# Nanobody substitutions against a four helix bundle protein

The surface that this nanobody covered lay mostly on the helices of a four helix bundle protein from the Bacteroidota/Chlorobiota group. One stretch carried acidic side chains, another was rich in lysine and arginine, and hydrophobic residues lay among them.

Target sequence: MIKSFKDLDIYQESYALAMEIFRETRQFPKEETFSLTSQIVRASRSVAANISEGWSKRQYEQIFKQQLVNALGSNGEIETWLDFAVDCNYLSKEVHGQLREKNEIVGKKINRLHQNWKNYGK

Starting nanobody: QLQLVESGGGLVQAGGSMRLSCAASRNIEEYSMGWHRQAPGKQRELVAKIGDIVIKYADSVKGRFTISRDNTKNTVYLQMNSLKVEDTAVYYCAATDPGDYESYWGQGTQVTVSS

A model of the two together, with the target as the first chain:
């Protein structure tokens, strides 16, 4: 039963992924605090934030779909930041692979909702 | 279109164990799967949910129930240990496809815990 955006699978999954990424950034060097660390944390939180904002506006179909596109943009950005993190040796290849797979799944779920959303406000 | 069929329910003594299965008619990899239950005269409540990242349990079953999934068999399981009389309910398998934003439900299986 969907009572709020917090009941949405894509919100819960993107929120959980953002928390996993945040925890991994705690080992990133201080030199990255205002660069890679801030960028990946911002991008990962932005996925969930765009979902919640879009859900609040869902009776306006094109507005909701645009918010999902924004979430997909941030989702794609996370992949780039994860690649930098592993190539800089801030993440093991194992952790990078786990996070990248989870991020890909989140992206697929958002895209499916975007493609299938009906005009809710009829 | 997604069909869910529960099995494994029945009668069990308090303190016992039981495993429920939910067979899906197609690949469940991208679905969040869950179990809900409805006792006589009560509202249907979430028991456990398993997504790709998130696993969640109702407080009343934490430590006693375990949800798991086998995507290669399109099957979700609920292992129920240390069963109590208050766990008596019809248990429903559910799936949420983010693309449809709605849930798919099985027909339910009765679990009866006797003291």
């Amino acid at each position: 039963m969907i009572k709020s955006f917090k009941d949405l699978d894509i919100y819960q999954e993107s929120y959980a992924l953002a928390m996993e990424i945040f925890r991994e950034t705690r080992q990133f060097p201080k030199e990255e605090t205002f660069s890679l660390t801030s960028q990946i944390v911002r991008a990962s939180r932005s996925v969930a934030a765009n979902i919640s904002e879009g859900w609040s506006k869902r009776q306006y179909e094109q507005i909701f779909k645009q918010q999902l596109v924004n979430a997909l943009g941030s989702n794609g950005e996370i992949e780039t930041w994860l690649d930098f993190a592993v190539d800089c040796n801030y993440l093991s290849k194992e952790v990078h692979g786990q996070l990248r797979e989870k991020n890909e799944i989140v992206g697929k779920k958002i895209n499916r909702l975007h493609q299938n959303w009906k005009n809710y406000g009829k | 279109q997604l069909q869910l069929v529960e099995s494994g329910g029945g009668l069990v003594q308090a303190g016992g164990s039981m495993r429920l299965s939910c067979a899906a008619s197609r690949n469940i990899e991208e679905y969040s799967m869950g179990w809900h239950r409805q006792a006589p005269g009560k509202q249907r409540e979430l028991v456990a949910k398993i997504g790709d990242i998130v696993i969640k349990y109702a407080d009343s079953v934490k430590g006693r129930f375990t949800i798991s999934r086998d995507n290669t068999k399109n099957t979700v399981y609920l292992q129920m240990n240390s069963l109590k009389v208050e766990d008596t309910a019809v248990y429903y398998c559910a799936a949420t496809d983010p693309g449809d934003y709605e849930s798919y439900w099985g027909q339910g299986t009765q679990v009866t815990v006797s003291s």

All structures and binding outcomes here came from computation, and none was measured. Numbering is sequential along each chain, with no antibody scheme applied. Substitutions always refer to the binder, and each candidate was compared with the baseline, the best design up to that point.

## G99W

Put simply, G99W was predicted to make the binder stick less tightly. This CDR3 glycine had formed a backbone hydrogen bond with target N116. With tryptophan, the complex could not be modelled reliably, perhaps because the large ring lacked room.

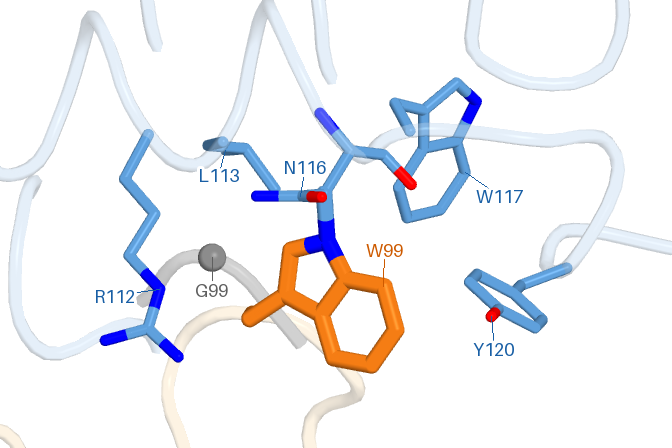
G99W near target R112, N116 and W117, with the old side chain gray, the new one orange and target residues blue. Dashes in these pictures mark polar contacts in a single prediction; the text goes by what most predictions agree on, which may be fewer bonds.

## G51K

The binding outlook for G51K was likely very negative. The CDR2 glycine had only grazed target E13, and the candidate had no dependable placement. Lysine might seem suited to an acidic neighbour, but its size probably outweighed any attraction.

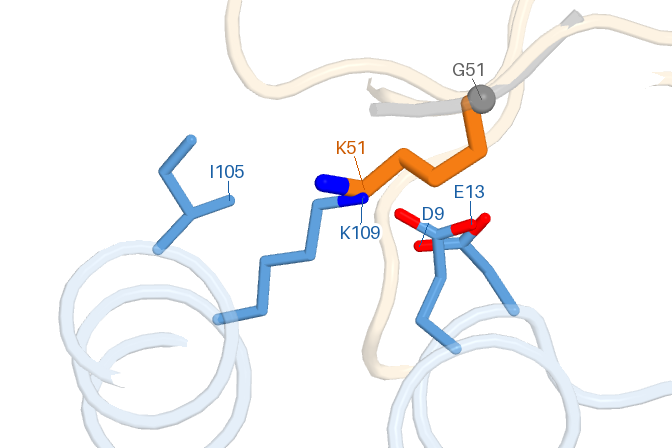
G51K laid onto the earlier pose, near target D9, E13 and K109.

## E30P and D97K

With E30P and D97K, engagement with the target likely faded sharply. Binder E30 in CDR1 and D97 in CDR3 had both formed salt bridges with target R112, and no convincing complex remained. Charge repulsion or proline's rigid backbone could have been responsible.

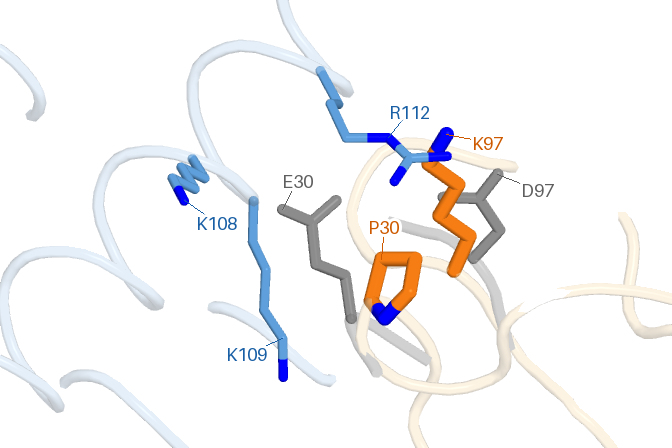
E30P and D97K laid onto the earlier pose, near target K108, K109 and R112.

## V54N

Predicted binding after V54N was far worse than the baseline's. This CDR2 valine had rested against target Q12 and E13, its backbone hydrogen-bonded to E13. Asparagine left the docking uncertain, suggesting that a polar amide was a poor replacement for compact, nonpolar packing.

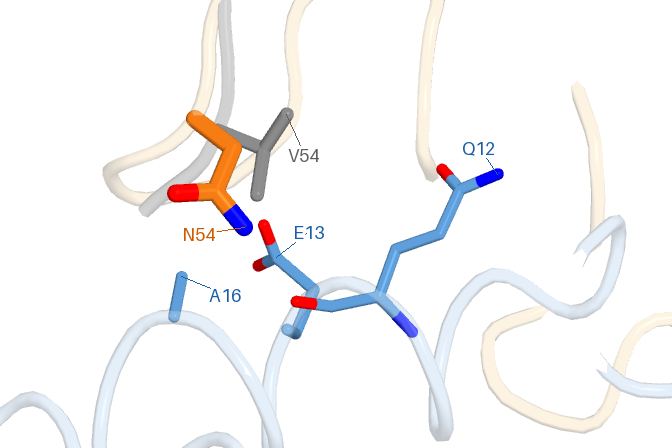
V54N laid onto the earlier pose, near target Q12, E13 and A16.

## E30I and I53D

Together, E30I and I53D were predicted to loosen the binder's hold greatly. Binder E30 had met target K108 and R112, while I53 in CDR2 had packed against target E13, A16 and K102. No trustworthy arrangement emerged, and this pair alone could not show which substitution mattered.

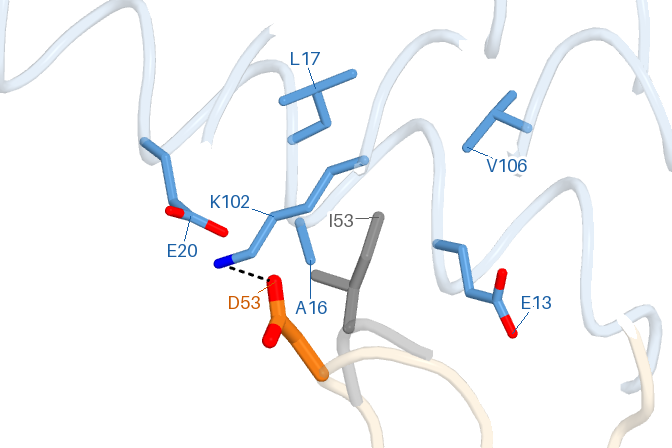
I53D near target E13, A16, E20 and K102.

## G99F

For G99F, the binding outlook was likely negative. Like tryptophan, phenylalanine replaced the glycine bonded to target N116 and gave no reliable complex, strengthening the suspicion that rings fitted poorly here.

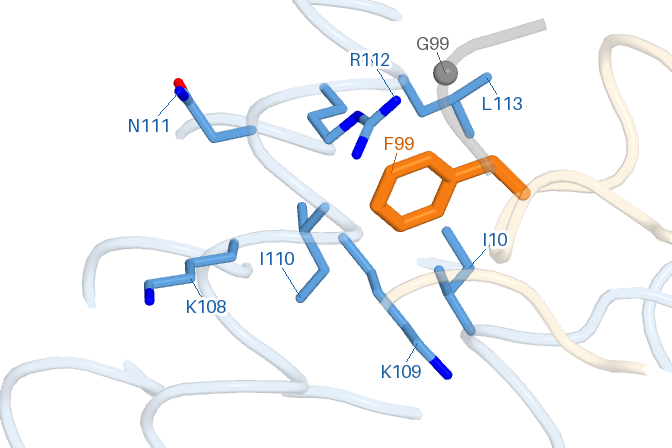
G99F laid onto the earlier pose, near target K109, R112 and L113.

## Y31F

The Y31F candidate's engagement likely remained steady. Both rings only brushed target R112 from CDR1, so the tyrosine hydroxyl appeared to contribute little. The baseline kept its tyrosine.

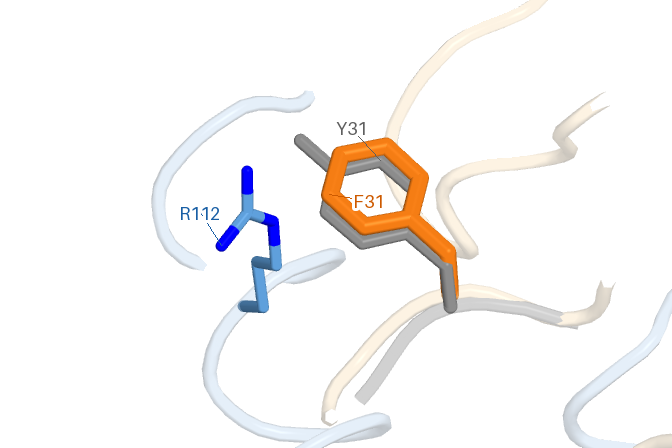
Y31F beside target R112.

## I53D

Computed binding after I53D alone fell far below the baseline's. Isoleucine had supplied packing and a backbone hydrogen bond to target E13, whereas aspartate gave no credible docking. Placing a negative charge beside that glutamate was probably costly, and the damage did not require E30I.

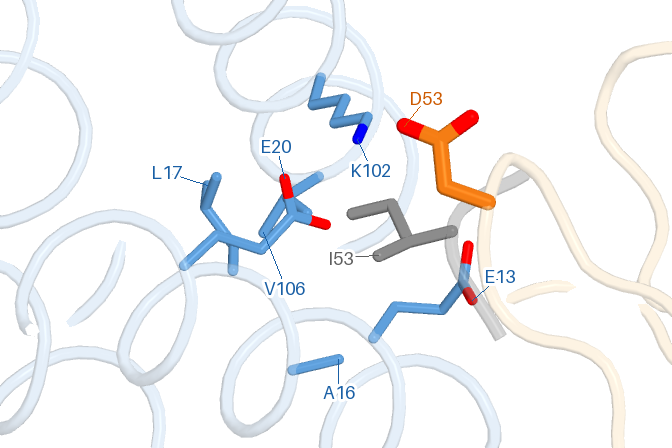
I53D laid onto the earlier pose, near target E13, A16 and K102.

## E30R and Y101F

E30R with Y101F was predicted to leave the binder sticking about as before. Binder R30 put a like charge beside target R112 in place of a salt bridge. In CDR3, F101 kept tyrosine's contact with target W117 and added I2, L8, W55, F64 and L113, while binder S32 lost its hydrogen bond to target D9. Gains and losses may have cancelled, and neither substitution was retained.

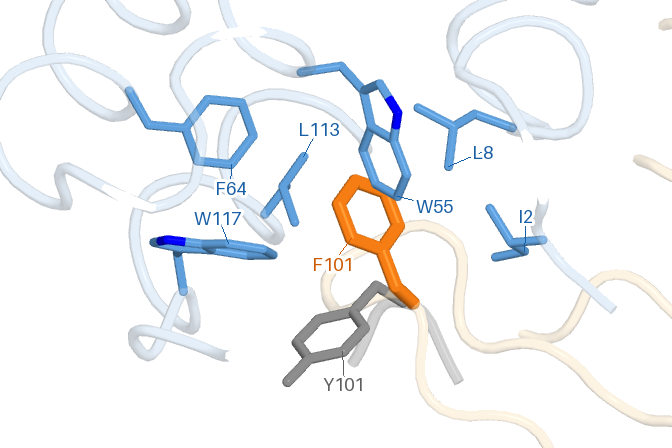
Y101F among target I2, L8, W55, F64, L113 and W117.

## V54H

The binding outlook for V54H was likely negative. Valine had fitted against target Q12 and E13, but histidine left the binder's position unresolved. Its larger, polar ring probably suited this spot less well.

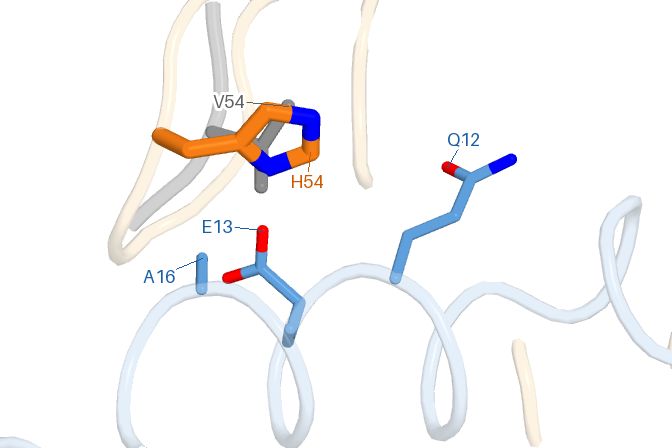
V54H near target Q12, E13 and A16.

## G99L

Engagement likely faded with G99L. Leucine also gave no dependable complex where glycine had bonded to target N116. The difficulty therefore extended beyond rings, pointing to limited space or a backbone shape that favored glycine.

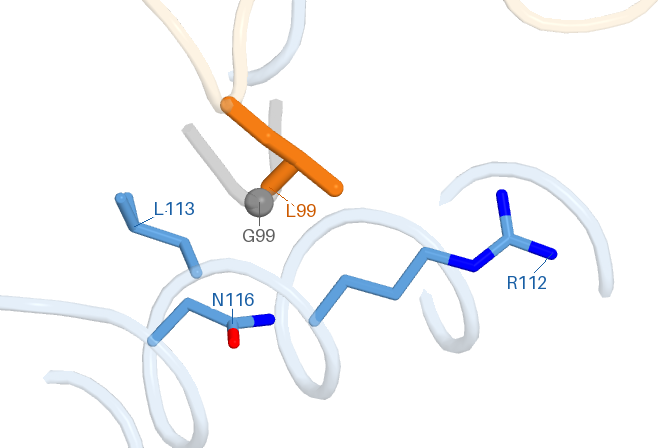
G99L near target R112, L113 and N116.

## Y101P

Predicted binding after Y101P was on par with the baseline's. Proline lay against target Y120 instead of W117, and some packing elsewhere disappeared, including that of binder P98 on target I10. The contacts did not explain this tolerance, and the baseline stood.

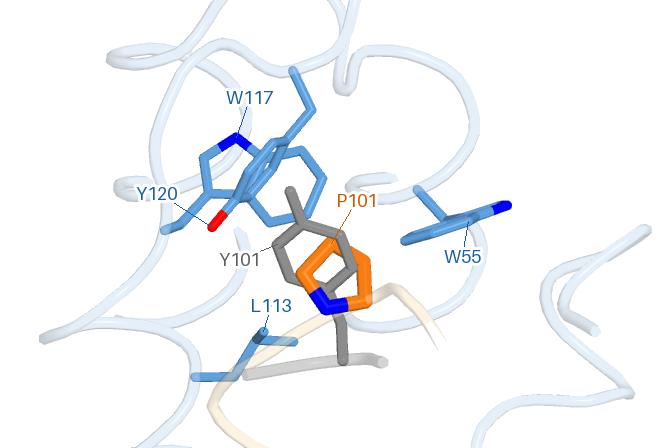
Y101P near target L113, W117 and Y120.

## I53N

In short, I53N was expected to make the binder stick far less tightly. Isoleucine's fit against target E13, A16 and K102 again gave way to an uncertain complex. Since asparagine is neutral, lost hydrophobic packing seemed a better explanation for both substitutions here than charge alone.

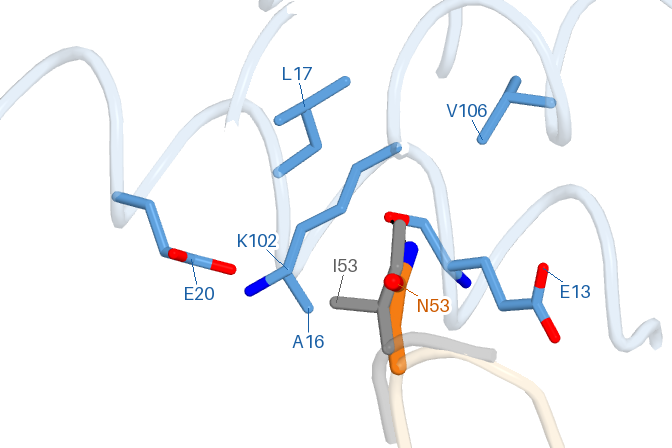
I53N near target E13, A16 and K102.

## D97G and Y101P

For D97G with Y101P, the binding outlook was likely neutral. Glycine gave up the salt bridge to target R112, and proline only skimmed target I2 where tyrosine had met W117. That bridge thus seemed dispensable, at least in this combination. Neither substitution was kept.

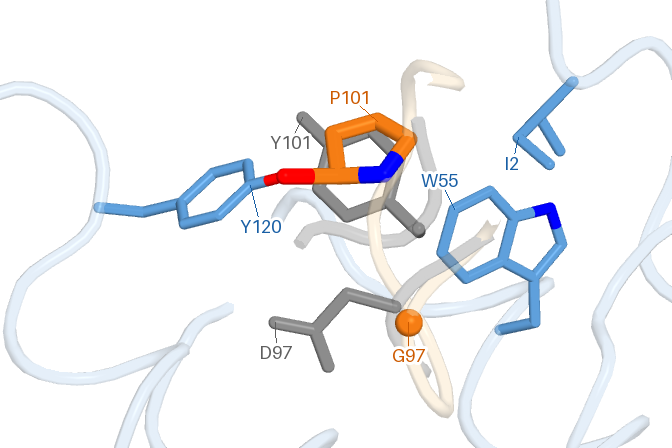
Y101P and D97G, with the old binder laid onto the new pose, near target I2, W55 and Y120.

## K49H and E102K

With K49H and E102K, engagement likely intensified. In CDR2, position 49 switched its hydrogen bond from target Q12 to D9. In CDR3, K102 reached target Y120, where glutamate had lacked a steady partner. Binder D52 also gained packing against target K109, and binder Y101 against target L8. Neither substitution could be credited separately, and both entered the baseline.

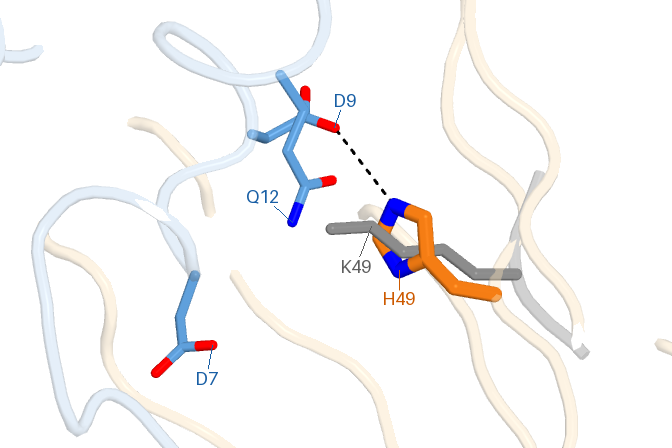
K49H near target D7, D9 and Q12.

## S103T

Modelled binding after S103T was better than the new baseline's. Serine and threonine at this CDR3 position both made only glancing contact with target M1, and binder K102 lost its packing against target Y120. The contacts offered no clear reason for the gain, but T103 was carried forward.

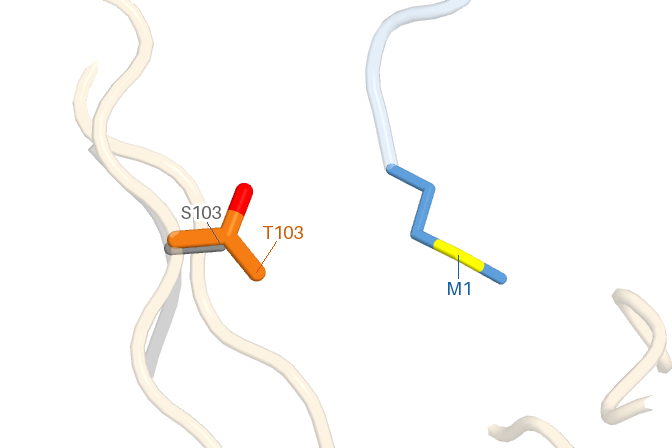
S103T beside target M1.

## E30D and K102F

Put simply, E30D with K102F weakened the predicted hold. Binder E30 had packed against target R112 and formed a salt bridge with it, whereas the shorter aspartate scarcely reached target K109 and R112. Neither residue at binder position 102 had a steady partner. Lost reach was a plausible cause, though phenylalanine could not be excluded.

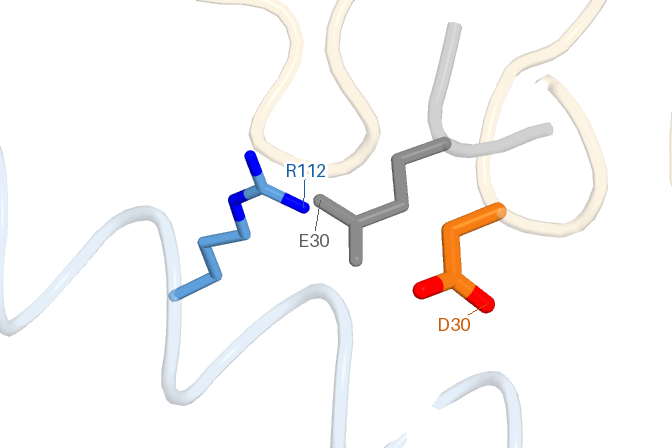
E30D beside target R112.

## Y101R

The binding outlook for Y101R was likely negative. In this baseline, tyrosine had nestled against target I2, L8 and L113, with hydrogen bonds to D9 and the backbone of I10. Arginine packed only against target L113 and W117, and its charge probably suited this hydrophobic patch poorly.

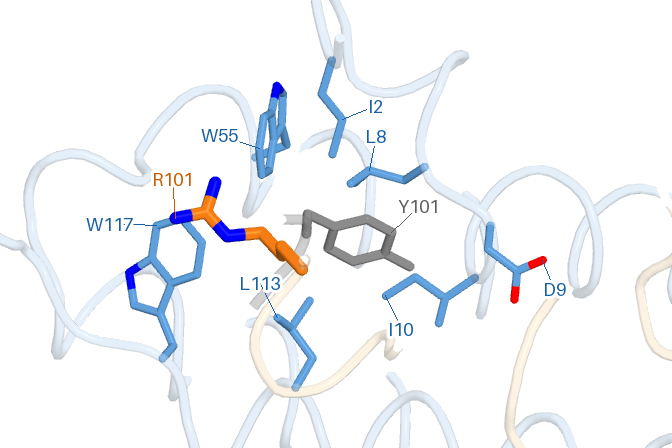
Y101R near target I2, L8, D9, I10, L113 and W117.

## E30L

The E30L candidate's engagement likely intensified. Leucine traded the salt bridge with target R112 for packing against K108 and K109, plausibly because lysine's long carbon chain offers a nonpolar surface. Binder V54 regained its backbone hydrogen bond to target E13, while binder S32 lost its bond to target D9. The substitution was kept.

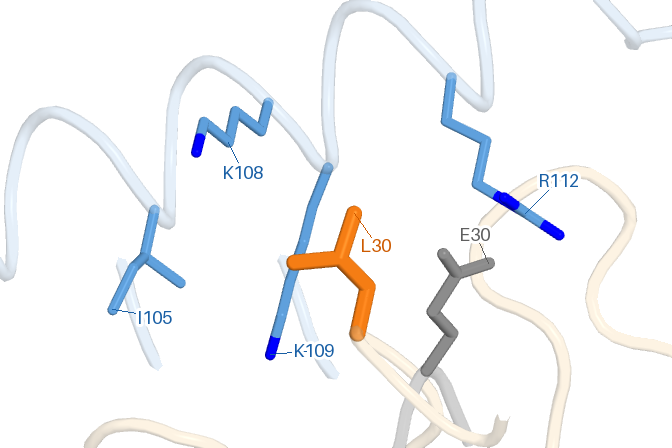
E30L near target I105, K108, K109 and R112.

## The resulting design and the target's preferences

The best design overall carried E30L, K49H, E102K and S103T. Its predicted binding was far better than the starting nanobody's, and its interface was modelled with confidence.

Final nanobody: QLQLVESGGGLVQAGGSMRLSCAASRNIELYSMGWHRQAPGKQRELVAHIGDIVIKYADSVKGRFTISRDNTKNTVYLQMNSLKVEDTAVYYCAATDPGDYKTYWGQGTQVTVSS

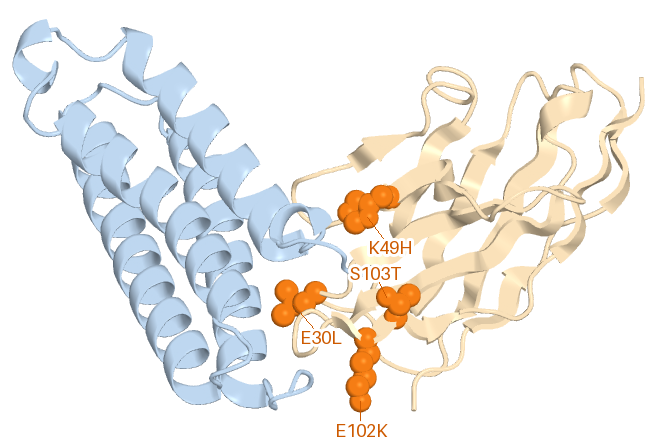
The whole final complex, with the target pale blue, the binder pale orange and side chains that differ from the start as orange spheres.

The predictions favored an interface built around CDR2, where binder D52, I53 and V54 all formed backbone hydrogen bonds with target E13, and D52 made a salt bridge with target K109. Branched, nonpolar side chains were preferred at binder positions 53 and 54, and every polar replacement tried there lowered predicted binding. Glycine fared better than the bulky alternatives at binder positions 51 and 99.

Around that core, the predictions favored leucine at binder position 30, lying against the target's lysines, and tyrosine at 101 in the patch formed by target I2, L8 and L113. Position 101 had tolerated proline, and phenylalanine alongside E30R, in the starting design, but arginine was unfavorable in the later baseline. Binder P98 packed against target K109 and binder D97 paired with target R112, although that salt bridge appeared optional. Binder H49 with K102, and then T103, were also favored, for less certain reasons. The changes to avoid, on these predictions, were added bulk at the two glycines and polar side chains at positions 53 and 54.